Side-chain swaps in a nanobody against TfoX

The target was competence protein TfoX from Pararhodobacter marinus, possibly a single domain of it.

Target sequence: MASSAETVAFMREQLSGAGMVEAKRMFGEWGLYLDGKFIGVICDDTLYLKDLPGARAAFPEAETAPPYPGAKPALVASPLLDEPERLCRVARAVWDDLPVPRPKTPRKKP

Starting nanobody, numbered sequentially along the chain: QVQLQESGGGLVQPGGSLRLSCAASGRLFRIYPMSWFRQAPGKEREFVAVADWDFGLTFYADSVQGRFTVSRDDAKNTVYLQMNSLKPEDTAVYYCAIDRVTRGGEFTTYWGQGTQVTVSS

Predicted complex (target, then binder):
Amino acid sequence: MASSAETVAFMREQLSGAGMVEAKRMFGEWGLYLDGKFIGVICDDTLYLKDLPGARAAFPEAETAPPYPGAKPALVASPLLDEPERLCRVARAVWDDLPVPRPKTPRKKP
Amino acid sequence: QVQLQESGGGLVQPGGSLRLSCAASGRLFRIYPMSWFRQAPGKEREFVAVADWDFGLTFYADSVQGRFTVSRDDAKNTVYLQMNSLKPEDTAVYYCAIDRVTRGGEFTTYWGQGTQVTVSS
């Protein structure tokens, strides 16, 4: 079962303290982006964040589960939806552990 | 600047196999999900598959499920689409794609140039 747009909008609101949050529909699920990086997915009305070291340290009691059969376990972050400050810290921790894009400064020739 | 380059297309008989490659500049596959799309003559571009390796996430269009597999080679910064049991309806130009979010919150899709796959007797 896919996630409803209303549920996705609520999740974006609870994450808004972390930065610019965008969601894009992907094949019936939702990809979740924070400040330009892909940090998680929303599947079946459930919020999953990438299981990376900083996020694990910020949410050590997290349940992990695959967002769908065959996927790698991810942090089940839905329990934090009613704790938006902590949710935002965990989301930022995911962002911090993801690779940065190549040069931050535009070059005369790309 | 995002550069995506597909290769590996060709002519193959029904039931045959091909492996497509998508090479990306930098480490884009570590940051963004990678998608494959295809466009047959006179049709709109359609979704084939998407993957993100940090999640182990893969989804396939129903029409290719069980026949196509996405994989990657981290040493080469290359994503592959293994296409088995090919059918005439798989004939299309195949594109790899990455979606990026700009600072303004808009999504921009970056497409490769495409590689032709033709399945014919």
């Amino acid at each position: 079962m896919a996630s409803s747009a209303e549920t996705v909008a609520f999740m974006r609101e609870q994450l808004s303290g972390a930065g610019m949050v965008e969601a894009k529909r992907m094949f019936g699920e939702w990809g979740l982006y924070l400040d330009g990086k892909f940090i998680g997915v929303i599947c079946d009305d459930t919020l999953y964040l990438k299981d990376l070291p900083g996020a694990r340290a910020a949410f050590p009691e997290a349940e992990t589960a695959p967002p769908y059969p065959g996927a790698k376990p991810a942090l089940v972050a839905s329990p934090l939806l009613d704790e938006p400050e902590r949710l935002c810290r965990v989301a930022r921790a995911v962002w911090d552990d993801l690779p940065v894009p190549r040069p931050k400064t535009p070059r005369k020739k790309p | 600047q995002v550069q995506l380059q597909e290769s590996g297309g060709g002519l193959v008989q029904p039931g045959g196999s091909l492996r497509l490659s998508c090479a990306a500049s930098g480490r884009l596959f570590r940051i963004y999900p990678m998608s494959w799309f295809r466009q047959a003559p006179g049709k709109e571009r359609e979704f084939v598959a998407v993957a993100d390796w940090d999640f182990g996430l893969t989804f396939y269009a129903d029409s290719v499920q069980g026949r196509f597999t996405v994989s990657r080679d981290d040493a080469k910064n290359t994503v592959y689409l293994q296409m088995n049991s090919l059918k005439p309806e798989d004939t299309a130009v195949y594109y790899c794609a990455i979606d990026r979010v700009t600072r303004g919150g808009e999504f921009t899709t970056y497409w490769g140039q495409g590689t032709q796959v033709t399945v014919s007797s």

None of these binders was made or tested, and every structure and binding effect described here was computed.

The first step evaluated R30N/F55K/T58E. This binder was predicted to bind more weakly than the starting design, which remained the reference, the best design so far. The binder's R30, in CDR1, had rested on target P99. In CDR2, F55 had nestled among target F38, G40, V41, L49, K50, P67 and A74, while T58 grazed target Y68. The variant could not be placed reliably. A charged lysine in that largely nonpolar pocket was a plausible cause, though the swaps were not separated.

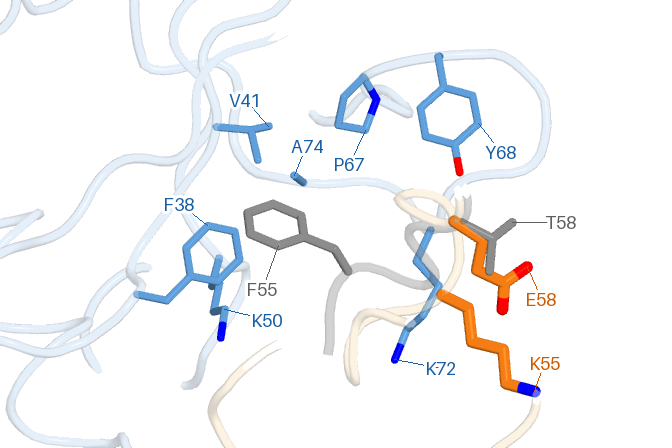
F55K and T58E, laid onto the earlier design's pose near target F38, V41, K50 and Y68, with old side chains in gray, new ones in orange and target residues in blue. Each close-up shows one of several predicted models, with close polar atoms joined by dashes; the discussion ignores those that don't recur across predictions.

With F59L, predicted engagement with the target remained about steady, and the reference was kept. The phenylalanine in CDR2 had touched target F27, E29 and Y68, whereas leucine reached only Y68. The ring's additional contacts apparently contributed little.

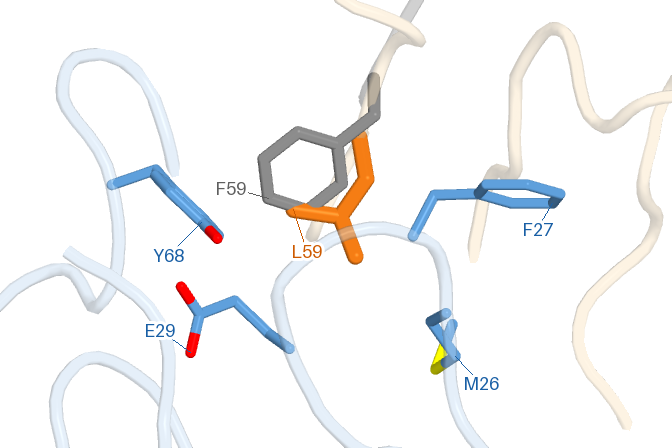
F59L beside target M26, F27, E29 and Y68.

The expectation for P33V/F55V was weaker binding, so it was set aside. The binder's P33, in CDR1, and F55 had both leaned on target F38, and no dependable pose emerged without them. Valine is nonpolar but offers neither proline's backbone constraint nor phenylalanine's reach, so either swap could have mattered.

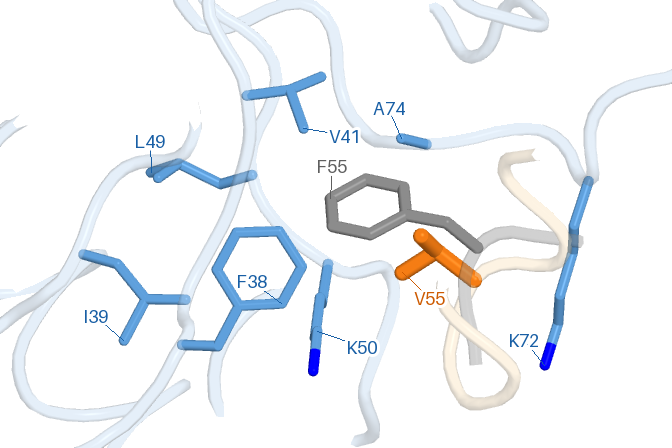
F55V among target F38, V41, L49, K50 and A74.

Next came R27Q. This binder was predicted to bind more strongly and became the reference. The arginine in CDR1 had made no lasting contact, but glutamine settled against target P99, and the binder's I31 gained a backbone-to-backbone hydrogen bond with target F38. A shorter, neutral side chain may have fitted more easily beside the target's proline-rich, positively charged tail.

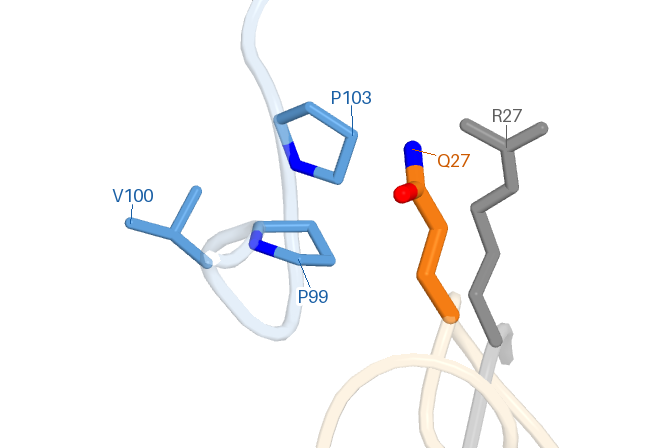
R27Q near target P99, V100 and P103.

The Q27E/R30N/T109A variant's engagement was predicted to fade, and it was dropped. Binder positions 27 and 30 both lost their hold on target P99, while position 109 in CDR3 had no stable contact before or after. The binder's Y32 gained contact with target Y33. Letting go of P99 probably outweighed that gain, although no one swap could be blamed.

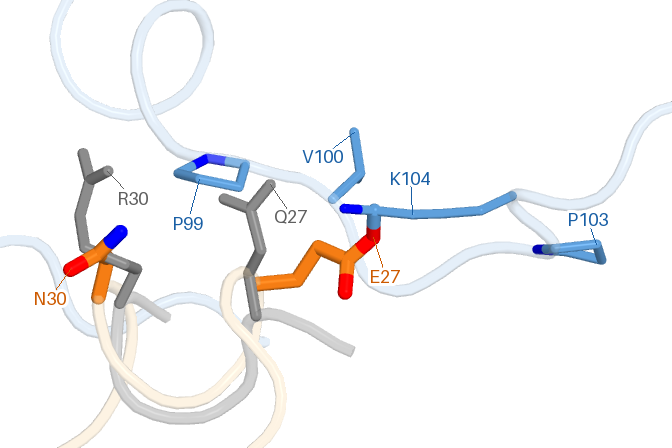
Q27E and R30N near target P99, V100, P103 and K104.

For D52E, the prediction was stronger binding, and it was carried forward. Like aspartate, glutamate at this CDR2 position lay against target F38 and formed a salt bridge with target K50. Elsewhere, the binder lost hydrogen bonds from Y32 to target G36 and from T58 to target Y68, along with F59's contact with target E29. The contacts did not explain the gain, though the extra methylene may have allowed a more comfortable salt bridge.

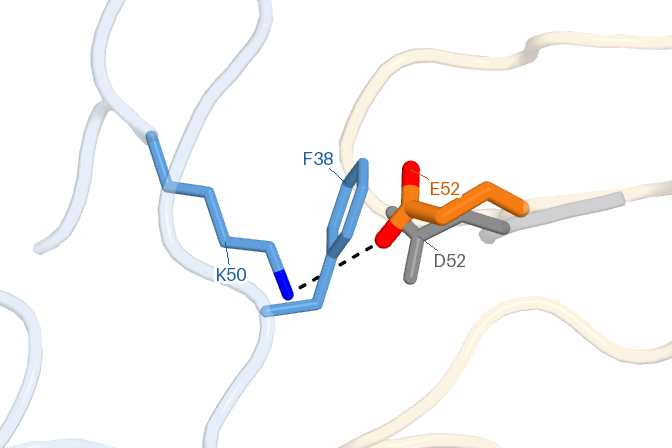
D52E with target F38 and K50.

The following step evaluated R30S. This binder was predicted to bind far more weakly and was discarded. Arginine had lain against target P99, whereas serine only brushed P99 and K50, and the binder's I31 lost its backbone hydrogen bond with target F38. The interactions lost in the previous step returned without rescuing it. Serine seemed a poor substitute for arginine's long, charged side chain.

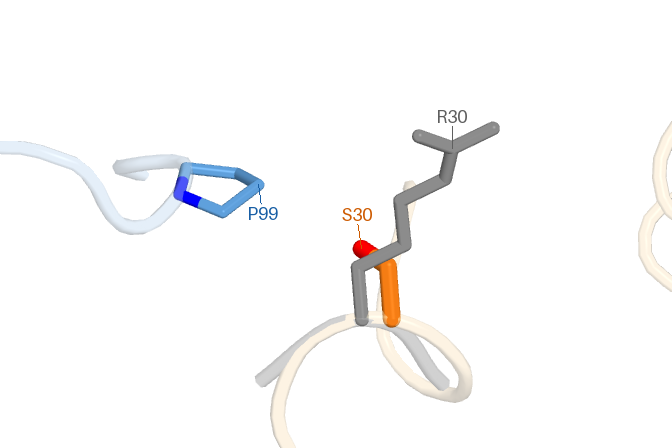
R30S beside target P99.

With F55V alone, modelled engagement fell sharply, and the reference stood. Valine kept the backbone hydrogen bond with target K72 and still touched target V41, K50 and P67, but it no longer reached F38, G40, L49 or A74. Being hydrophobic was evidently not enough. The pocket appeared to need the bulk and flat face of a ring.

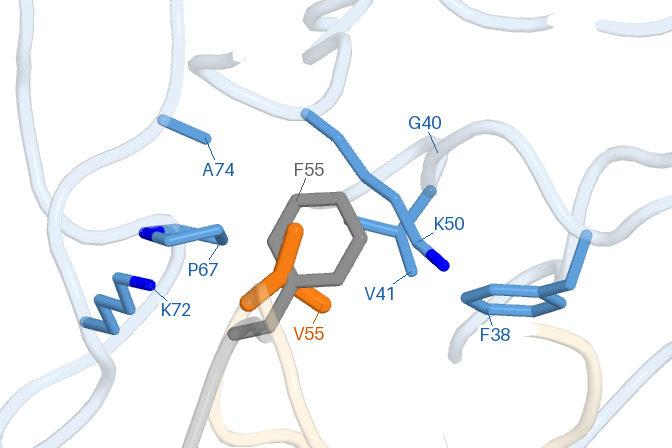
F55V among target F38, G40, V41, K50, P67, K72 and A74.

R30S/F55V/R100M was expected to weaken binding greatly and was not kept. The binder's S30 scarcely met target P99, V55 rested only on target K50, and position 100 in CDR3 had no stable contact as either residue. Binder Q27 also left P99, and backbone hydrogen bonds from I31 to target F38 and W53 to target K72 disappeared. Since R30S and F55V had each been costly alone, the step revealed little about R100M.

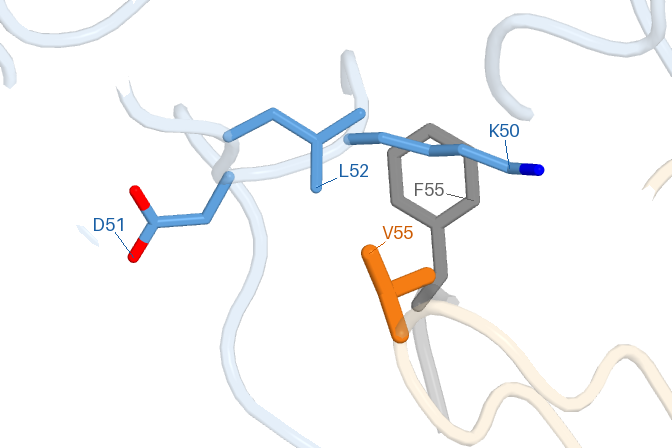
F55V near target K50, D51 and L52, with the old binder laid onto the new pose.

D54G/F55V was evaluated next. This binder was predicted to bind far more weakly, had no trustworthy pose and was dropped. The binder's D54, in CDR2, had joined E52 in pairing with target K50. Glycine removed that charge just as valine shrank the neighboring anchor, but F55V alone could have accounted for a large loss.

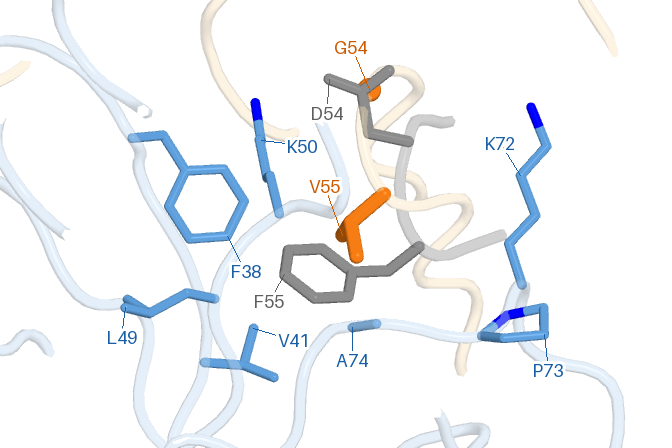
F55V and D54G near target F38, V41, K50, K72 and A74.

The M34V/T58R/R100M variant's predicted engagement intensified greatly, and it became the reference. Binder position 34, in CDR1, stayed out of steady contact, R58 made a backbone hydrogen bond to target Y68, and M100 skimmed target P101. Around them, the binder's L28 met target P101, Y32 met target Y33, and I31 traded its backbone bond with target F38 for one to K50. Binder F55 lost touch with target P67. The new side chains did little directly, so the gain may have come from resettled loops, with no single swap earning the credit.

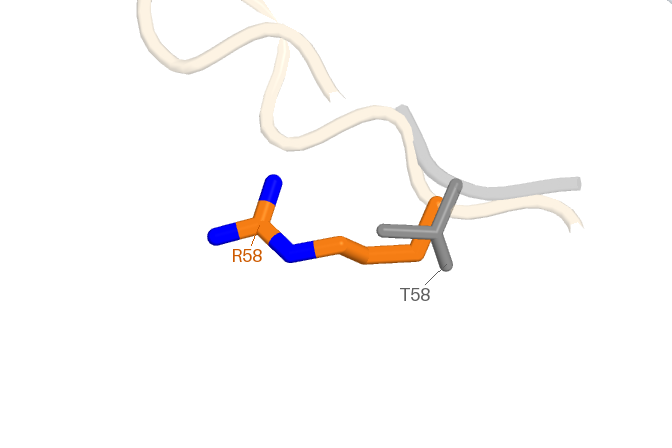
T58R, with no target residue close enough to be drawn.

The forecast for P33M/R58L/F59Y was much weaker binding, and the reference was retained. The binder's P33 had sat against target M26 and F38, R58 had bonded through its backbone to target Y68, and F59 had touched target F27 and Y68. No credible pose was found for the variant. Losing the rigid proline was one possible cause, but the other swaps could not be cleared.

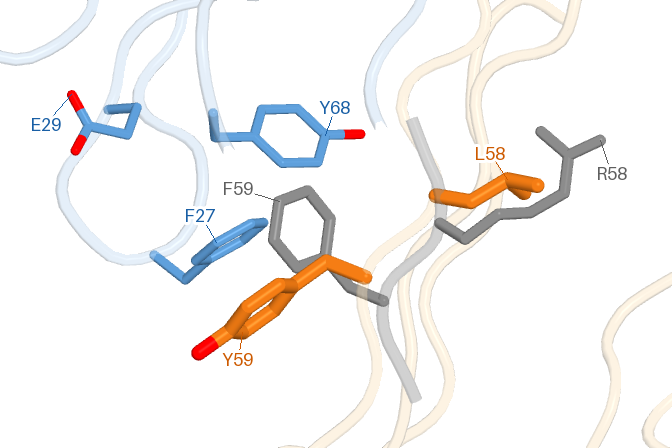
F59Y and R58L near target F27, E29 and Y68.

Another step evaluated P33M/E52V/F107R. This binder was predicted to bind far more weakly, in a shifted pose, and was set aside. Its M33 touched target K24 and M26 but not F38, while V52 met target M26 and F38 and could not form the salt bridge with K50. In CDR3, F107 had covered target E22, A23, K24 and Y33, whereas arginine offered only a salt bridge with E22. Binder Q27 and L28 also left the target's tail. The new ion pair apparently could not repay these combined losses.

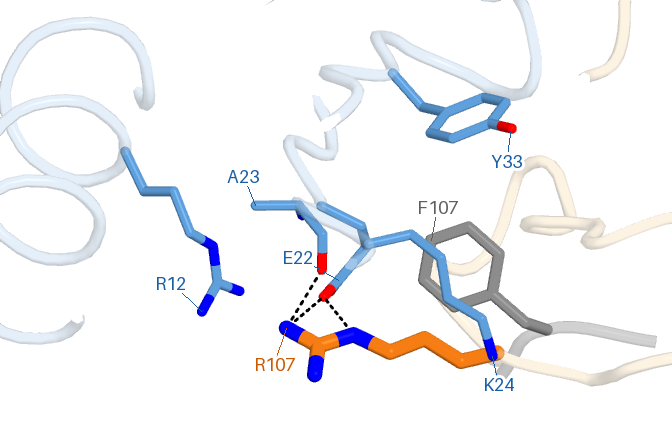
F107R near target E22, A23, K24 and Y33.

With I31Q, engagement was predicted to fade, so isoleucine stayed. It had fitted against target K37, P99 and P101 and made a backbone hydrogen bond to target K50. Glutamine kept only P99, and the binder's Q27 and R30 both slipped off that proline, although CDR2 picked up contacts. A branched, nonpolar side chain probably suited the proline rings and the lysine's hydrocarbon stem better than an amide did.

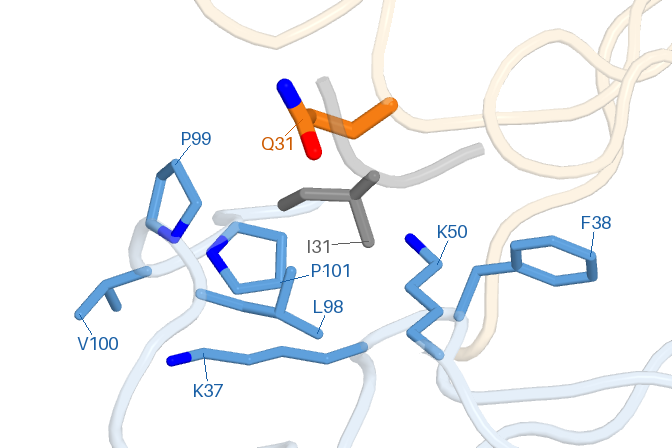
I31Q among target K37, K50, L98, P99 and P101.

P33Y was expected to weaken binding severely and was not carried forward. Proline had fitted against target M26 and F38, and with tyrosine the binder could not be positioned with any certainty. Taken with the earlier valine and methionine variants, this lone swap suggested that the site favored proline's compact shape, its constraint on CDR1, or both.

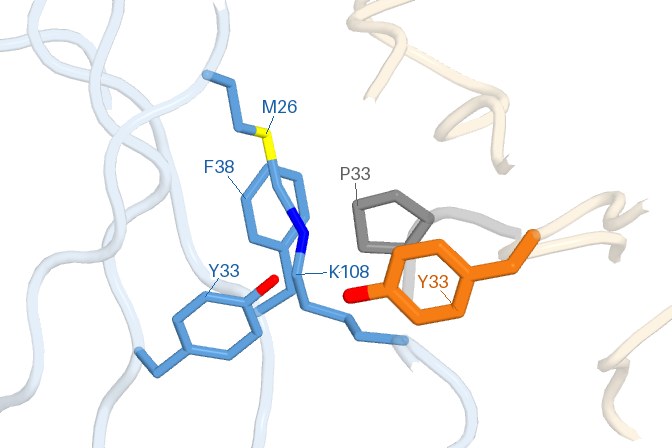
P33Y near target M26, Y33 and F38.

Y32K/V50A/G105P was then evaluated. This binder was predicted to bind far more weakly, and the reference held. The binder's Y32 had spread over target Y33, G36, K37, F38 and P101, but lysine retained only the hydrogen bond to the G36 backbone. Alanine at position 50 in CDR2 still touched target F27, and position 105 in CDR3 still just grazed target M20 and E22. The pose shifted. Loss of the aromatic surface was the most visible change, though the other swaps may have contributed.

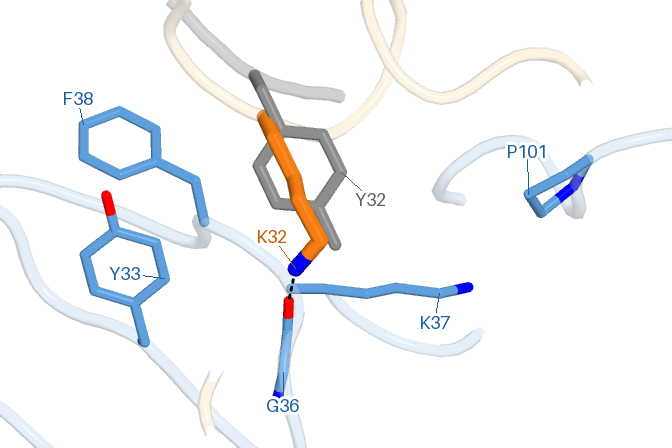
Y32K beside target Y33, G36, K37, F38 and P101.

The G56R variant's modelled engagement dropped steeply, and it was discarded. The glycine in CDR2 had lain lightly along target Y68, G70, A71 and K72. Arginine pressed against K72, while the binder's W53 lost its backbone hydrogen bond to that lysine, V50 left target F27, and F55 exchanged target I39 for P67. Added bulk, a positive charge beside a lysine, or the loss of glycine's backbone freedom could each have disturbed the loop.

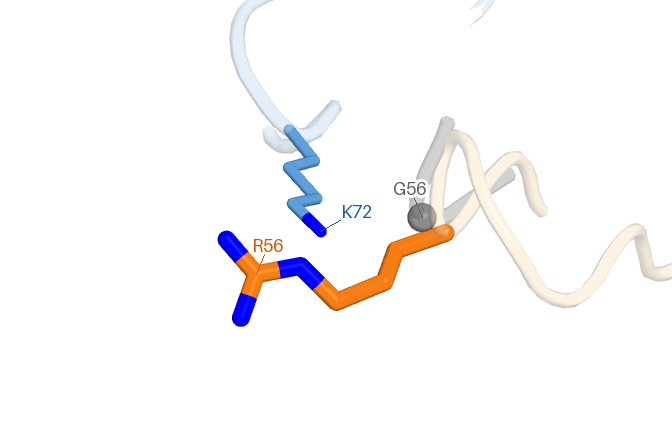
G56R beside target K72.

For R30I, the prediction was much weaker binding, so arginine was kept. Isoleucine still rested on target P99, and the only loss was between binder F55 and target I39. These contacts did not explain so large a drop. Together with R30S, the result hinted that arginine's length or charge mattered beyond simply touching the proline.

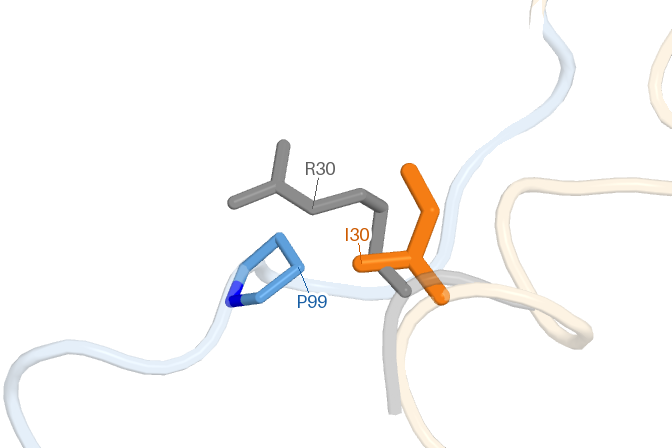
R30I beside target P99.

The next step evaluated L28F/L57I. This binder was predicted to bind more strongly and became the reference. In CDR1, phenylalanine kept leucine's contact with target P101 and extended to R102, while the binder's Y32 gave up P101. In CDR2, isoleucine rested on target Y68 as leucine had. An aromatic ring can lie well against both proline and arginine, which may explain the gain, but neither swap was tried alone.

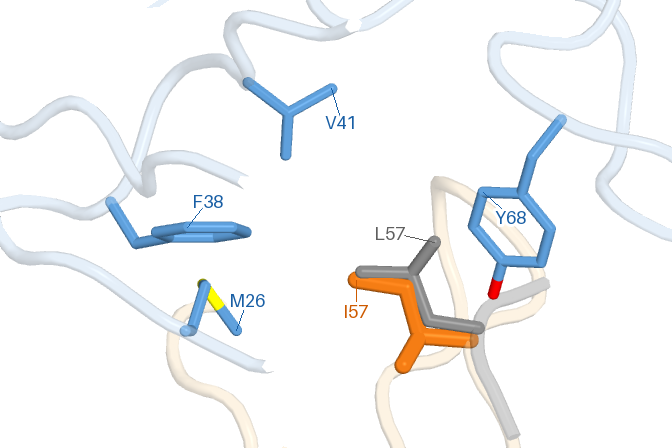
L57I near target M26, F38, V41 and Y68.

That design was the best overall. It carried R27Q/L28F/M34V/D52E/L57I/T58R/R100M, had a confidently modelled interface and was predicted to bind far more strongly than the starting nanobody.

Final sequence: QVQLQESGGGLVQPGGSLRLSCAASGQFFRIYPVSWFRQAPGKEREFVAVAEWDFGIRFYADSVQGRFTVSRDDAKNTVYLQMNSLKPEDTAVYYCAIDMVTRGGEFTTYWGQGTQVTVSS

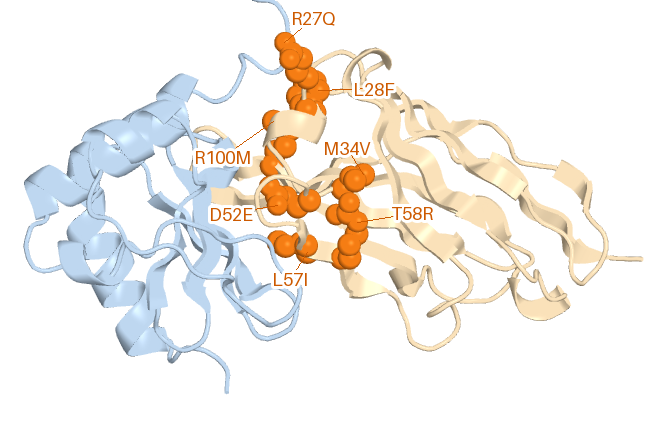
The whole final complex, with the target in pale blue, the binder in pale orange and the side chains that differ from the start as orange spheres.

The predictions favored a binder anchored by a large aromatic side chain at position 55, filling the pocket around target F38, V41, L49 and A74. Beside it, they favored acidic residues facing target K50, with glutamate preferred to aspartate at binder position 52 and aspartate retained at 54, and a glycine at 56.

In CDR1, the predictions favored proline at binder position 33 against target M26 and F38, and a broad ring at 32 near target G36 and K37, although Y32 was never changed alone. The target's tail, from L98 to R102, was best met by neutral glutamine at binder position 27, arginine at 30 and nonpolar isoleucine at 31, probably helped by phenylalanine at 28. CDR3 completed the modelled interface, with binder D99 paired to target K24 and V101 and F107 covering target E22 and Y33, but those roles were not probed individually. Binder F47, V50 and F59 lay against target F27, and position 59 tolerated leucine.

The changes to avoid, by these predictions, were shrinking the binder's F55, putting a bulky residue in place of P33 or G56, making position 31 polar and replacing R30, even with a residue that still touched target P99.